Nanobody variants against an acyl carrier protein from Paludisphaera

Target sequence: MIQSKTAANDFDGAMSAVSELIRTVSEKARTKVITPGTLLLEDLALDSLDMVRVVMLIEDRYGVSLDLDVVAEMKSVDDVARSLVQQSRSAA

Starting nanobody, numbered sequentially along the chain: QVQLQESGGGLVQPGGSLRLSCAASGSLSGVLLVGWYRQAPGKQRELVAAIIGERVILYADSVKGRFTISRDNAKNTVYLQMNSLKPEDTAVYYCTALYRGSPYPYWGQGTQVTVSS

Predicted complex (target, then binder):
């Protein structure tokens, strides 16, 4: 059964994937509640270095390409999840 | 292993300028991020400026308009030009680089910047 691309193709699956990878990158985030509205910097203390690391892990795990130019624009966890959904739907 | 070495720190009066340099022992071509962090006594390390990929540049709000990050790939060196320095800029400044293929960034040992009369 092939489920990994389907899990990243919708918002709930993308939220789960992004949350797992954020907790892989940041020990501070492991104890925090993560919802779509959770703020990357203010709530999770994820700075740009942390976010580039998260993006790298997303690209490696899901075989997608995320635009590093948009990392500076990301404020909340749902911003990351929506980017993953968009790129998963575009990937062959 | 890549080593990063900062230089250019020192004592400067408020309103003065300093230029920090970070020499990398390996190529900076293709890095995911290079940047500068700082840590004042008793405070957490904080982002000052970063170059993400080739052209995305970010600054902390507290330094926008006063600091400029740049790099010279031929010299494998990252710079931080610091103008209009304030006492609150006093900190140890660290260079960092994140390479593709490695989840752990490299850090320099830091250079002290002290802004005081």
């Amino acid at each position: 059964m092939i489920q990994s691309k389907t899990a990243a193709n919708d918002f709930d699956g993308a939220m789960s994937a992004v949350s797992e990878l954020i907790r892989t990158v940041s020990e501070k985030a492991r104890t925090k509640v993560i919802t779509p509205g959770t703020l990357l910097l203010e709530d999770l203390a994820l700075d740009s270095l942390d976010m580039v690391r998260v993006v790298m892990l997303i690209e490696d795990r899901y075989g997608v390409s995320l635009d590093l130019d948009v990392v500076a624009e990301m404020k909340s966890v749902d911003d990351v999840a929506r980017s993953l959904v968009q790129q998963s739907r575009s990937a062959a | 292993q890549v080593q990063l070495q900062e230089s250019g720190g020192g004592l400067v009066q408020p309103g003065g300028s300093l230029r920090l340099s970070c020499a990398a022992s390996g190529s900076l071509s293709g890095v995911l991020l290079v940047g500068w962090y700082r840590q004042a006594p008793g405070k957490q390390r904080e982002l000052v400026a970063a170059i993400i990929g080739e052209r995305v540049i970010l600054y902390a709000d507290s330094v926008k308009g006063r600091f400029t990050i740049s790099r010279d790939n031929a010299k494998n060196t990252v710079y931080l030009q610091m103008n209009s320095l304030k006492p609150e800029d006093t900190a140890v400044y660290y260079c960092t680089a994140l390479y593709r293929g490695s989840p752990y960034p490299y850090w320099g040992q830091g250079t002290q910047v002290t802004v005081s009369s």

All structures and binding outcomes here come from computational prediction, and none has been measured.

Variant 1. The starting nanobody, the first baseline, receives Glu54Arg in CDR2 and Pro103Leu in CDR3. Glu54 makes no steady contact, while Pro103 forms a backbone hydrogen bond to target Arg53. Predicted affinity is essentially unchanged, and neither edit is kept. Leu103 retains that bond and adds packing against target Leu57, to no evident benefit. Arg54 does not engage the target.

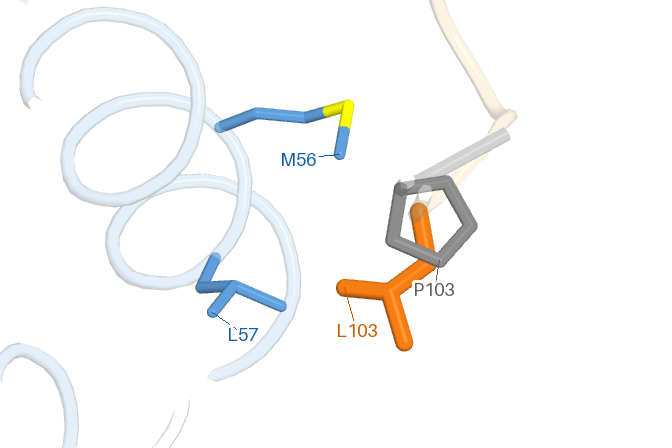
Pro103Leu beside target Met56 and Leu57, with the old side chain in gray, the new one in orange and target residues in blue. Each close-up shows one of several predicted models, with close polar atoms joined by dashes; the text follows the consensus of the predictions, so the two can differ.

Variant 2. Glu54Arg, Arg55Gly and Leu58Asn all fall in CDR2. Glu54 is out of contact, Arg55 grazes target Asp69, and Leu58 rests on target Ala72. The variant is predicted to bind more tightly and becomes the baseline. Asn58 hydrogen-bonds to target Ser48, Arg54 brushes Asp69, and Gly55 has no steady contact. Binder Leu32 and Leu47 gain packing on target Leu68 and Asp47, respectively, while binder Ile52 leaves target Val52. The polar pairing with Ser48 may help, though no edit is isolated.

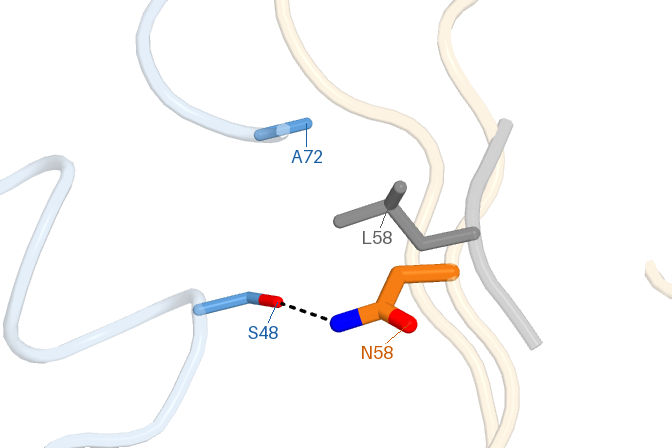
Leu58Asn with target Ser48 and Ala72.

Variant 3. Leu33His in CDR1 accompanies Leu98Glu in CDR3. Both leucines lie against target Leu49 and Val52, with Leu33 also reaching Ser48 and Leu98 reaching Arg53. Predicted affinity falls sharply, and the baseline stands. No reliable bound arrangement emerges. A likely reason is that polar or charged groups are costly to bury against this hydrophobic helix surface.

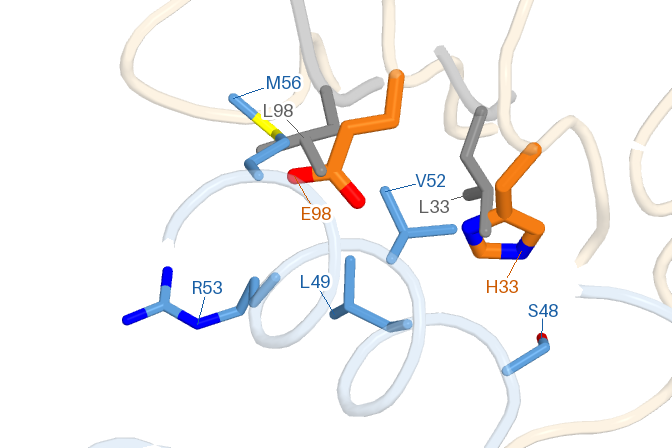
Leu98Glu and Leu33His near target Leu49, Val52, Arg53 and Met56.

Variant 4. The edits are Leu32Met, Leu33Glu and Arg54Asn. In CDR1, Leu32 covers target Val52, Met56 and Leu68, and Leu33 covers target Ser48, Leu49 and Val52. Arg54 only skims target Asp69. The combination is computed to be unfavorable and is dropped. Met32 and Asn54 keep their predecessors' contacts. Glu33 hydrogen-bonds to Ser48 but gives up target Val52, and binder Asn58 loses its own bond to Ser48. Binder Arg45 gains a salt bridge to target Asp47, apparently too little to offset a charge beside the hydrophobic patch.

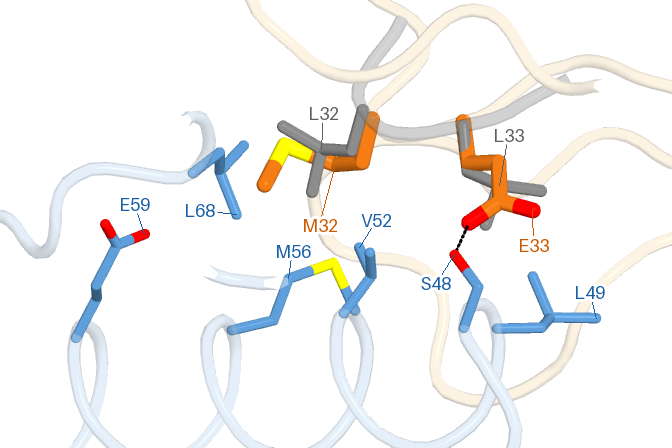
Leu32Met and Leu33Glu near target Ser48, Leu49, Val52, Met56 and Leu68.

Variant 5. Val56Thr in CDR2 is paired with Pro103Leu. Val56 sits against target Asp69, and Pro103 has its backbone bond to target Arg53. Predicted affinity rises, and both edits enter the baseline. Thr56, similar in shape to valine but bearing a hydroxyl, keeps the packing and adds side-chain and backbone hydrogen bonds with Asp69. Leu103 packs against target Arg53 and Leu57, and binder Arg54 forms a salt bridge to target Asp67. Since Pro103Leu brought no evident gain in variant 1, the polar contacts in CDR2 are the likelier cause.

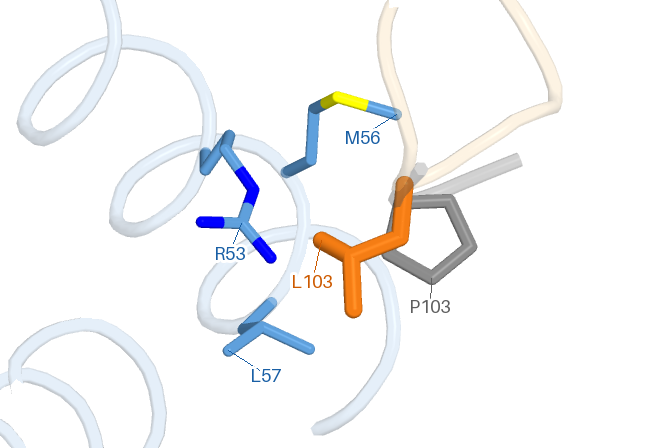
Pro103Leu with target Arg53, Met56 and Leu57.

Variant 6. Leu33Ser is combined with Tyr99Leu and Pro105Leu in CDR3. Leu33 contacts target Ser48, Leu49 and Val52, Tyr99 grazes target Met56, and Pro105 rests on Leu49. This variant is predicted to bind much more weakly and is set aside. Ser33 and Leu105 make only glancing contact with Leu49, Leu99 still grazes Met56, and binder Gln44 loses its hydrogen bond to target Lys28. Thinner coverage of the hydrophobic patch may contribute, even though binder Leu47 and Ala50 now touch Leu49.

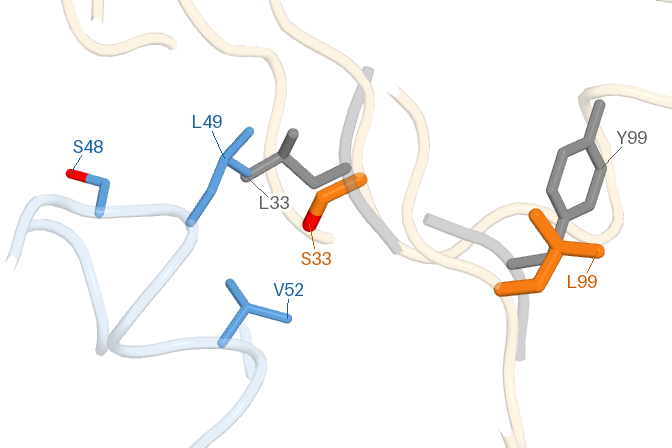
Leu33Ser and Tyr99Leu with target Ser48, Leu49 and Val52.

Variant 7. Ile52Asn in CDR2 comes with Tyr99Leu. Ile52 leans on target Ser48, and Tyr99 has marginal contact with target Met56. Predicted affinity is far lower, so the baseline stays. The modelled complex is too uncertain to assign contacts. An amide may be poorly suited to the largely nonpolar surroundings of binder position 52, but the loss of Tyr99 could matter as much.

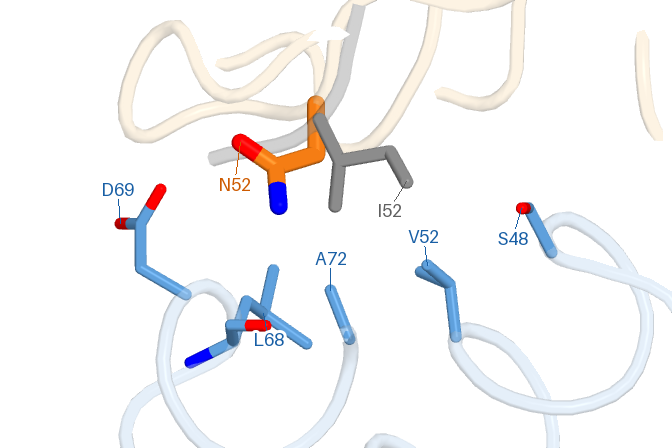
Ile52Asn, overlaid on the baseline pose, near target Ser48, Val52, Leu68, Asp69 and Ala72.

Variant 8. This variant carries Gly53Asp, Thr56Tyr and Leu98Ser. Gly53 lies at the fringe of target Leu68 and Asp69, Thr56 hydrogen-bonds to Asp69, and Leu98 packs against target Leu49, Val52 and Met56. The set is computed to be strongly unfavorable and is discarded. No dependable pose is found. Each edit is a plausible cause: Asp53 puts negative charge near Asp69, Tyr56 replaces a compact hydrogen-bonding residue with a bulky ring, and Ser98 removes hydrophobic bulk.

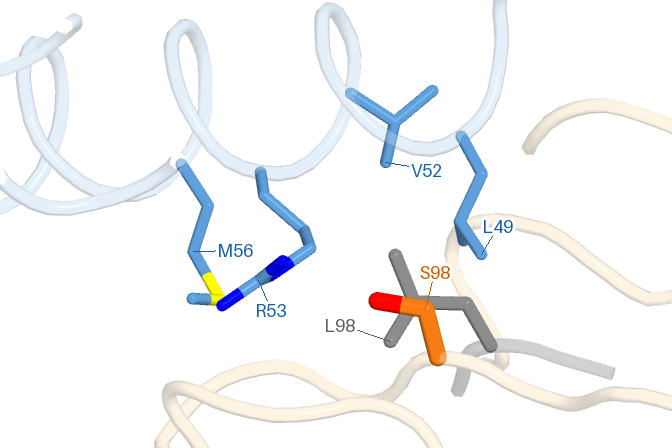
Leu98Ser with target Leu49, Val52, Arg53 and Met56.

Variant 9. The edits are Ile52Val in CDR2 and Tyr104Asp in CDR3. Ile52 contacts target Ser48, while Tyr104 just brushes target Arg53. Predicted affinity is higher, and this becomes the baseline. Binder Val52 packs against target Leu68 and Ala72, and binder Gly55 gains a backbone hydrogen bond with target Asp69. Asp104 has no steady partner. The shorter side chain may let CDR2 settle closer, although the gain cannot be divided between the edits.

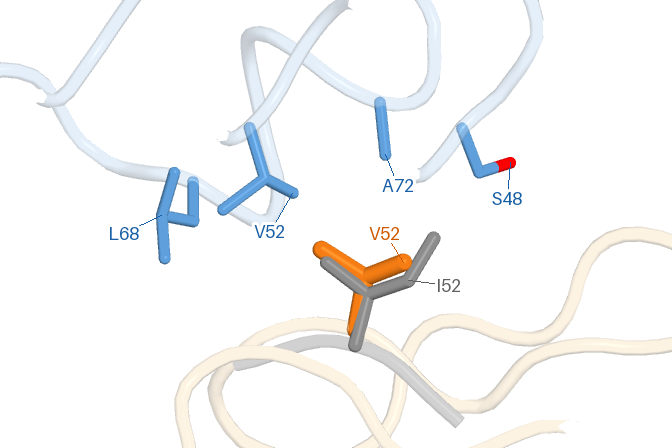
Ile52Val with target Ser48, Val52, Leu68 and Ala72.

Variant 10. Val31Ala in CDR1 joins Ser102Asn in CDR3. Val31 has no steady contact, and Ser102 lightly touches target Met56. Predicted affinity holds level, and the baseline is retained. Ala31 and Asn102 behave like the residues they replace, suggesting that these peripheral sites tolerate modest changes.

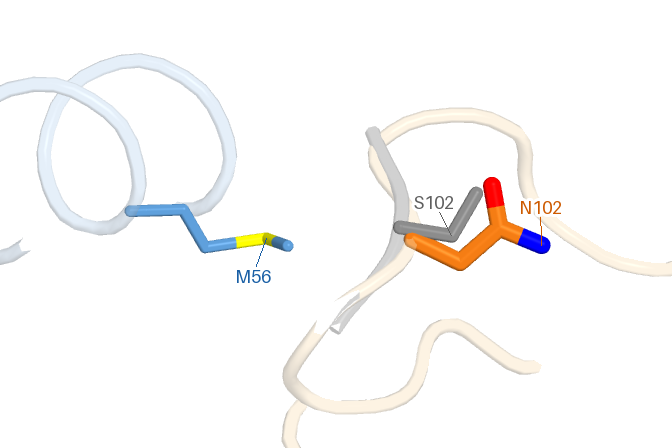
Ser102Asn beside target Met56.

Variant 11. Gly30Thr in CDR1 and Ile57Thr in CDR2 accompany Ser102Asn. Neither Gly30 nor Ile57 engages the target, and Ser102 skims target Met56. The variant is predicted to bind about as tightly as the baseline and is not adopted. Both threonines stay out of contact and Asn102 remains marginal, which probably explains the lack of effect.

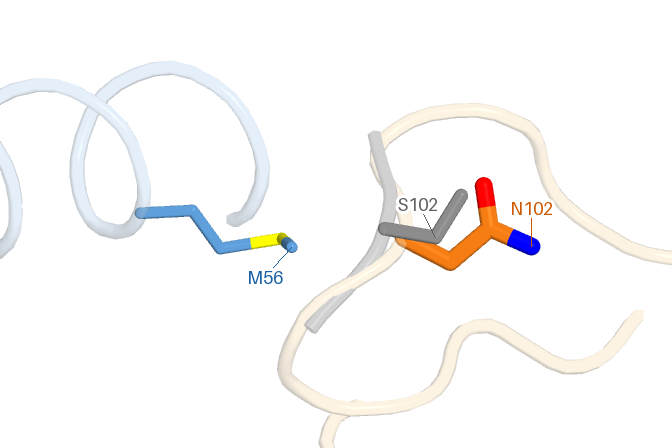
Ser102Asn next to target Met56.

Variant 12. Val52Ile, Arg54Asn and Ser102Arg are made together. Binder Val52 packs against target Leu68 and Ala72, Arg54 now forms salt bridges with target Asp67 and Asp69, and Ser102 grazes target Met56. Predicted affinity drops steeply, and the edits are rejected. Asn54 hydrogen-bonds to Asp69 but cannot form salt bridges, while Ile52 and Arg102 make only light contact. Binder Leu32 and Leu33 lose some packing, and Gly55 loses its backbone bond. Removing positive charge from the acidic site is a likely contributor, and a new salt bridge from binder Asp104 to target Arg53 does not compensate.

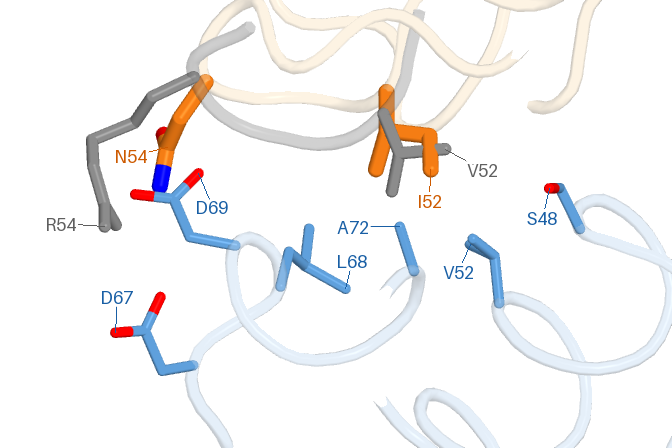
Val52Ile and Arg54Asn near target Asp67, Leu68, Asp69 and Ala72.

Variant 13. Leu33Lys is paired with Leu103Phe. Leu33 covers target Ser48, Leu49 and Val52. Leu103 lies along target Arg53, Met56 and Leu57, with a backbone bond to Arg53. The pair is computed to be highly unfavorable, leaving the baseline in place. No trustworthy pose results. Histidine, glutamate, serine and now lysine at binder position 33 all accompany predicted losses, suggesting a need for a hydrophobic side chain, though Phe103 may also fit poorly.

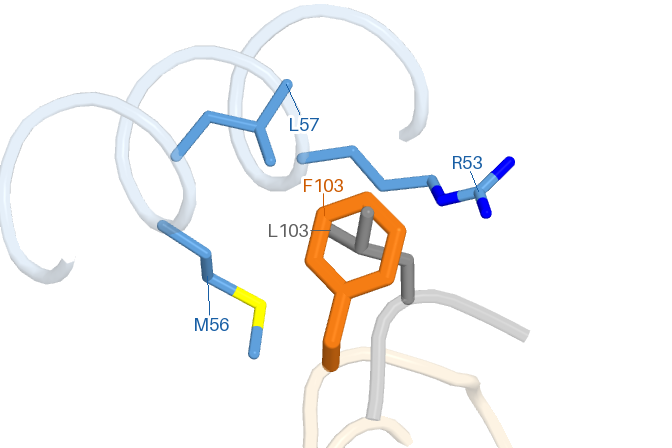
Leu103Phe with target Arg53, Met56 and Leu57.

Variant 14. Ala50Asn and Asn58Phe in CDR2 come with Arg100Asn in CDR3. Ala50 grazes target Ser48, Asn58 hydrogen-bonds to it, and Arg100 forms a salt bridge with target Glu59. The variant is predicted to bind more weakly and is not kept. Asn50 takes over the bond to Ser48, and Phe58 packs against target Ser48 and Ala72. Asn100 only brushes target Met56, and binder Gly55 loses its bond with target Asp69. The missing salt bridge or a disturbed CDR2 could account for the decline.

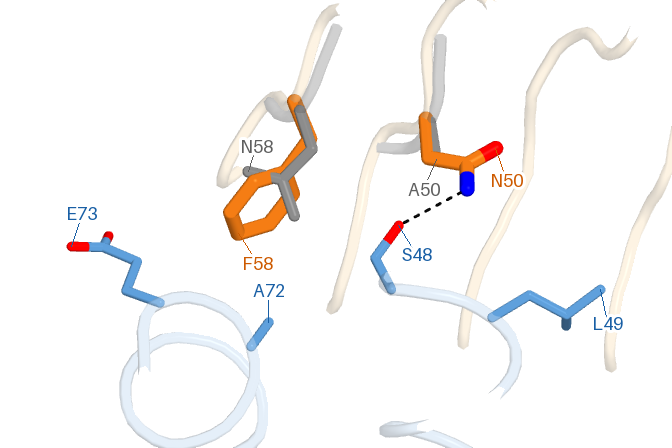
Asn58Phe and Ala50Asn near target Ser48, Leu49, Ala72 and Glu73.

Variant 15. Val52Ile is combined with Arg54Lys. Binder Val52 rests on target Leu68 and Ala72, and Arg54 pairs with target Asp67 and Asp69. Predicted affinity shows no clear change, and the baseline stays. Ile52 packs against target Ser48 and Ala72. Lys54 keeps the backbone bond with Asp69 but shows no salt bridges. Isoleucine alone is therefore unlikely to explain variant 12, and a nearby positive charge may suffice at binder position 54 without direct pairing.

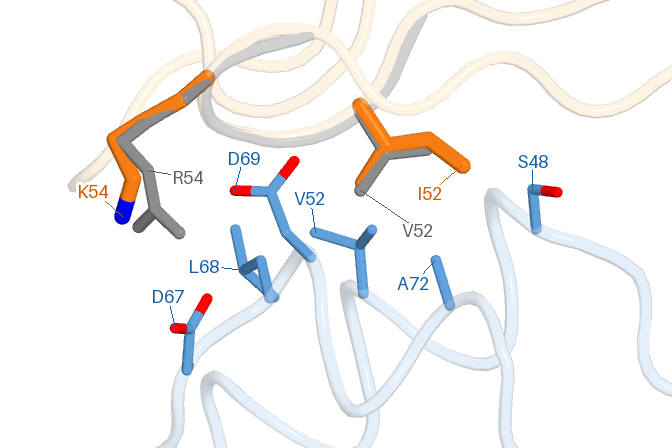
Val52Ile and Arg54Lys near target Ser48, Asp67, Leu68, Asp69 and Ala72.

Variant 16. The edits are Arg54Tyr and Leu103Trp. Arg54 bridges target Asp67 and Asp69, and Leu103 packs along target Arg53, Met56 and Leu57. Predicted affinity is lower, so neither is carried forward. Tyr54 retains only the backbone bond with Asp69. Trp103 keeps the leucine's contacts and also reaches target Val25, while binder Asp104 pairs with Arg53. The lost charge at binder position 54 may outweigh these additions, although the larger ring could carry its own cost.

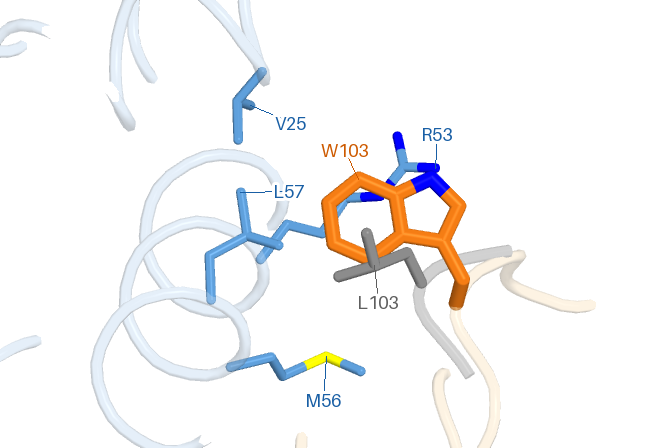
Leu103Trp with target Val25, Arg53, Met56 and Leu57.

Variant 17. Leu32Phe comes with Tyr99Leu and Gly101Ala. Leu32 contacts target Val52, Met56 and Leu68, while Tyr99 and Gly101 in CDR3 skim Met56. The variant is predicted to bind far more weakly and is dropped. Phe32 and Leu99 keep the same partners, and Ala101 loses only a faint contact, so the contacts do not explain the result. Every variant with Tyr99Leu so far shows a large predicted loss, hinting that the tyrosine supports the shape of CDR3.

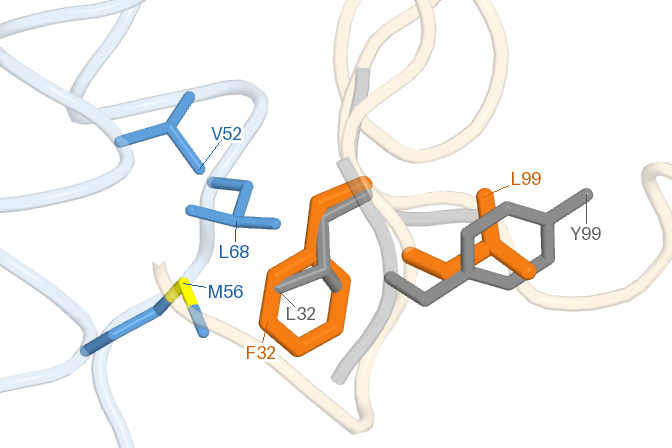
Leu32Phe and Tyr99Leu with target Val52, Met56 and Leu68.

Variant 18. Val34Leu in CDR1 accompanies Gly55Ser in CDR2. Val34 makes no steady contact, and Gly55 has a backbone hydrogen bond with target Asp69. The pair is computed to be roughly neutral, and the baseline is unchanged. Leu34 stays out of contact. Ser55 adds a side-chain bond to Asp69, but binder Val52 loses its packing on target Leu68, and the two effects may cancel.

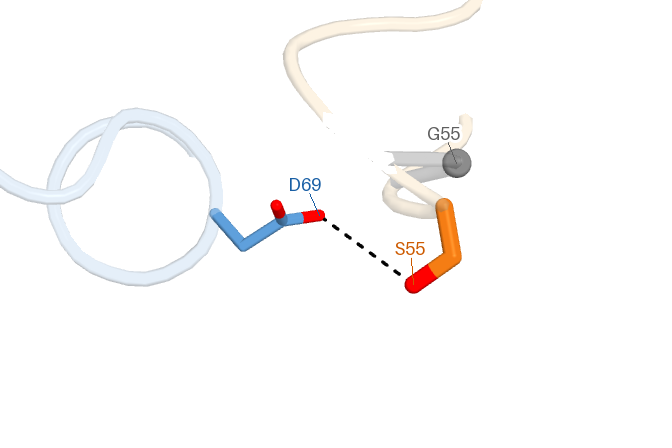
Gly55Ser beside target Asp69.

Variant 19. Val52Asn, Leu98Tyr and Tyr99Leu are combined. Binder Val52 packs against target Leu68 and Ala72, Leu98 covers target Leu49, Val52 and Met56, and Tyr99 grazes Met56. Predicted affinity falls a long way, and the baseline stands. The prediction settles on no credible pose. Asn52 brings polarity to a nonpolar site, Tyr98 may crowd the helix, and Tyr99Leu is again present, so no single cause can be assigned.

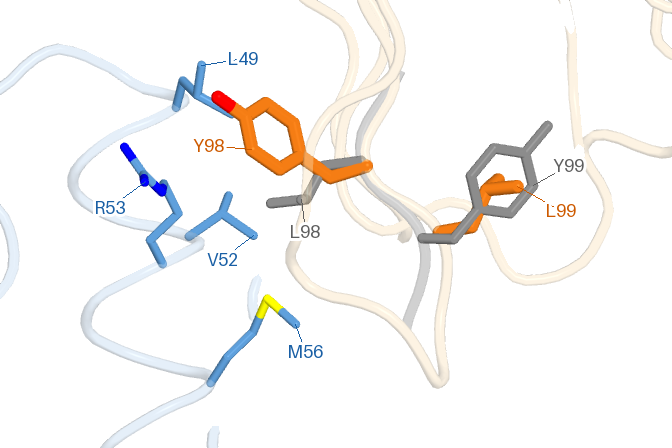
Leu98Tyr and Tyr99Leu, overlaid on the baseline pose, near target Leu49, Val52, Arg53 and Met56.

The best design overall is variant 9, carrying Ile52Val, Glu54Arg, Arg55Gly, Val56Thr, Leu58Asn, Pro103Leu and Tyr104Asp. It has a confidently modelled interface and is predicted to bind much more tightly than the starting nanobody.

Final sequence: QVQLQESGGGLVQPGGSLRLSCAASGSLSGVLLVGWYRQAPGKQRELVAAIVGRGTINYADSVKGRFTISRDNAKNTVYLQMNSLKPEDTAVYYCTALYRGSLDPYWGQGTQVTVSS

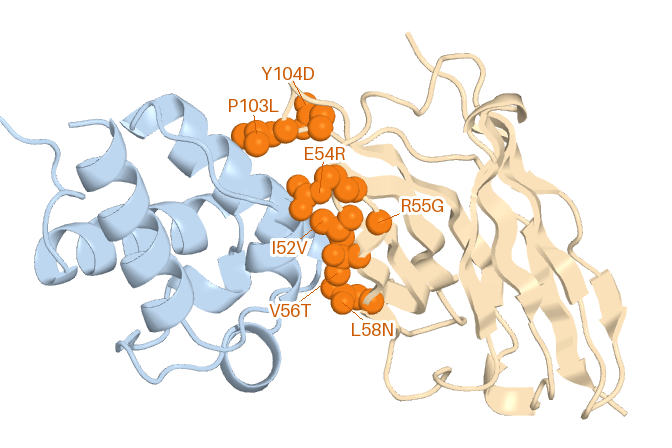
The final complex, with the target in pale blue, the binder in pale orange and side chains that differ from the start as orange spheres.

Against this target, the predictions favor aliphatic side chains over the hydrophobic surface formed by target Leu49, Val52, Met56, Leu57 and Leu68. Binder Leu32, Leu33, Leu98 and Leu103 supply most of that cover, with Pro105 and framework Tyr37 and Trp107 also meeting Leu49. Valine or isoleucine suits binder position 52.

Around this core, the predictions favor complementary polar groups. Target Asp67 and Asp69 are best met by a positive residue at binder position 54, glycine or serine at 55, and threonine at 56. Binder Asn58 pairs with target Ser48, Arg100 with target Glu59, Tyr37 with target Asp47, and Gln44 with target Lys28. Binder positions 30, 31, 34, 57 and 102 tolerate modest changes.

Because every variant combines edits, the cautions are inferences. The predictions favor avoiding polar or charged residues at binder positions 33, 52 and 98, uncharged replacements for Arg54, and the Tyr99Leu edit. Larger aromatic rings at binder positions 32, 56, 58, 98 and 103 appear only in variants with lower predicted affinity, even where they add contacts.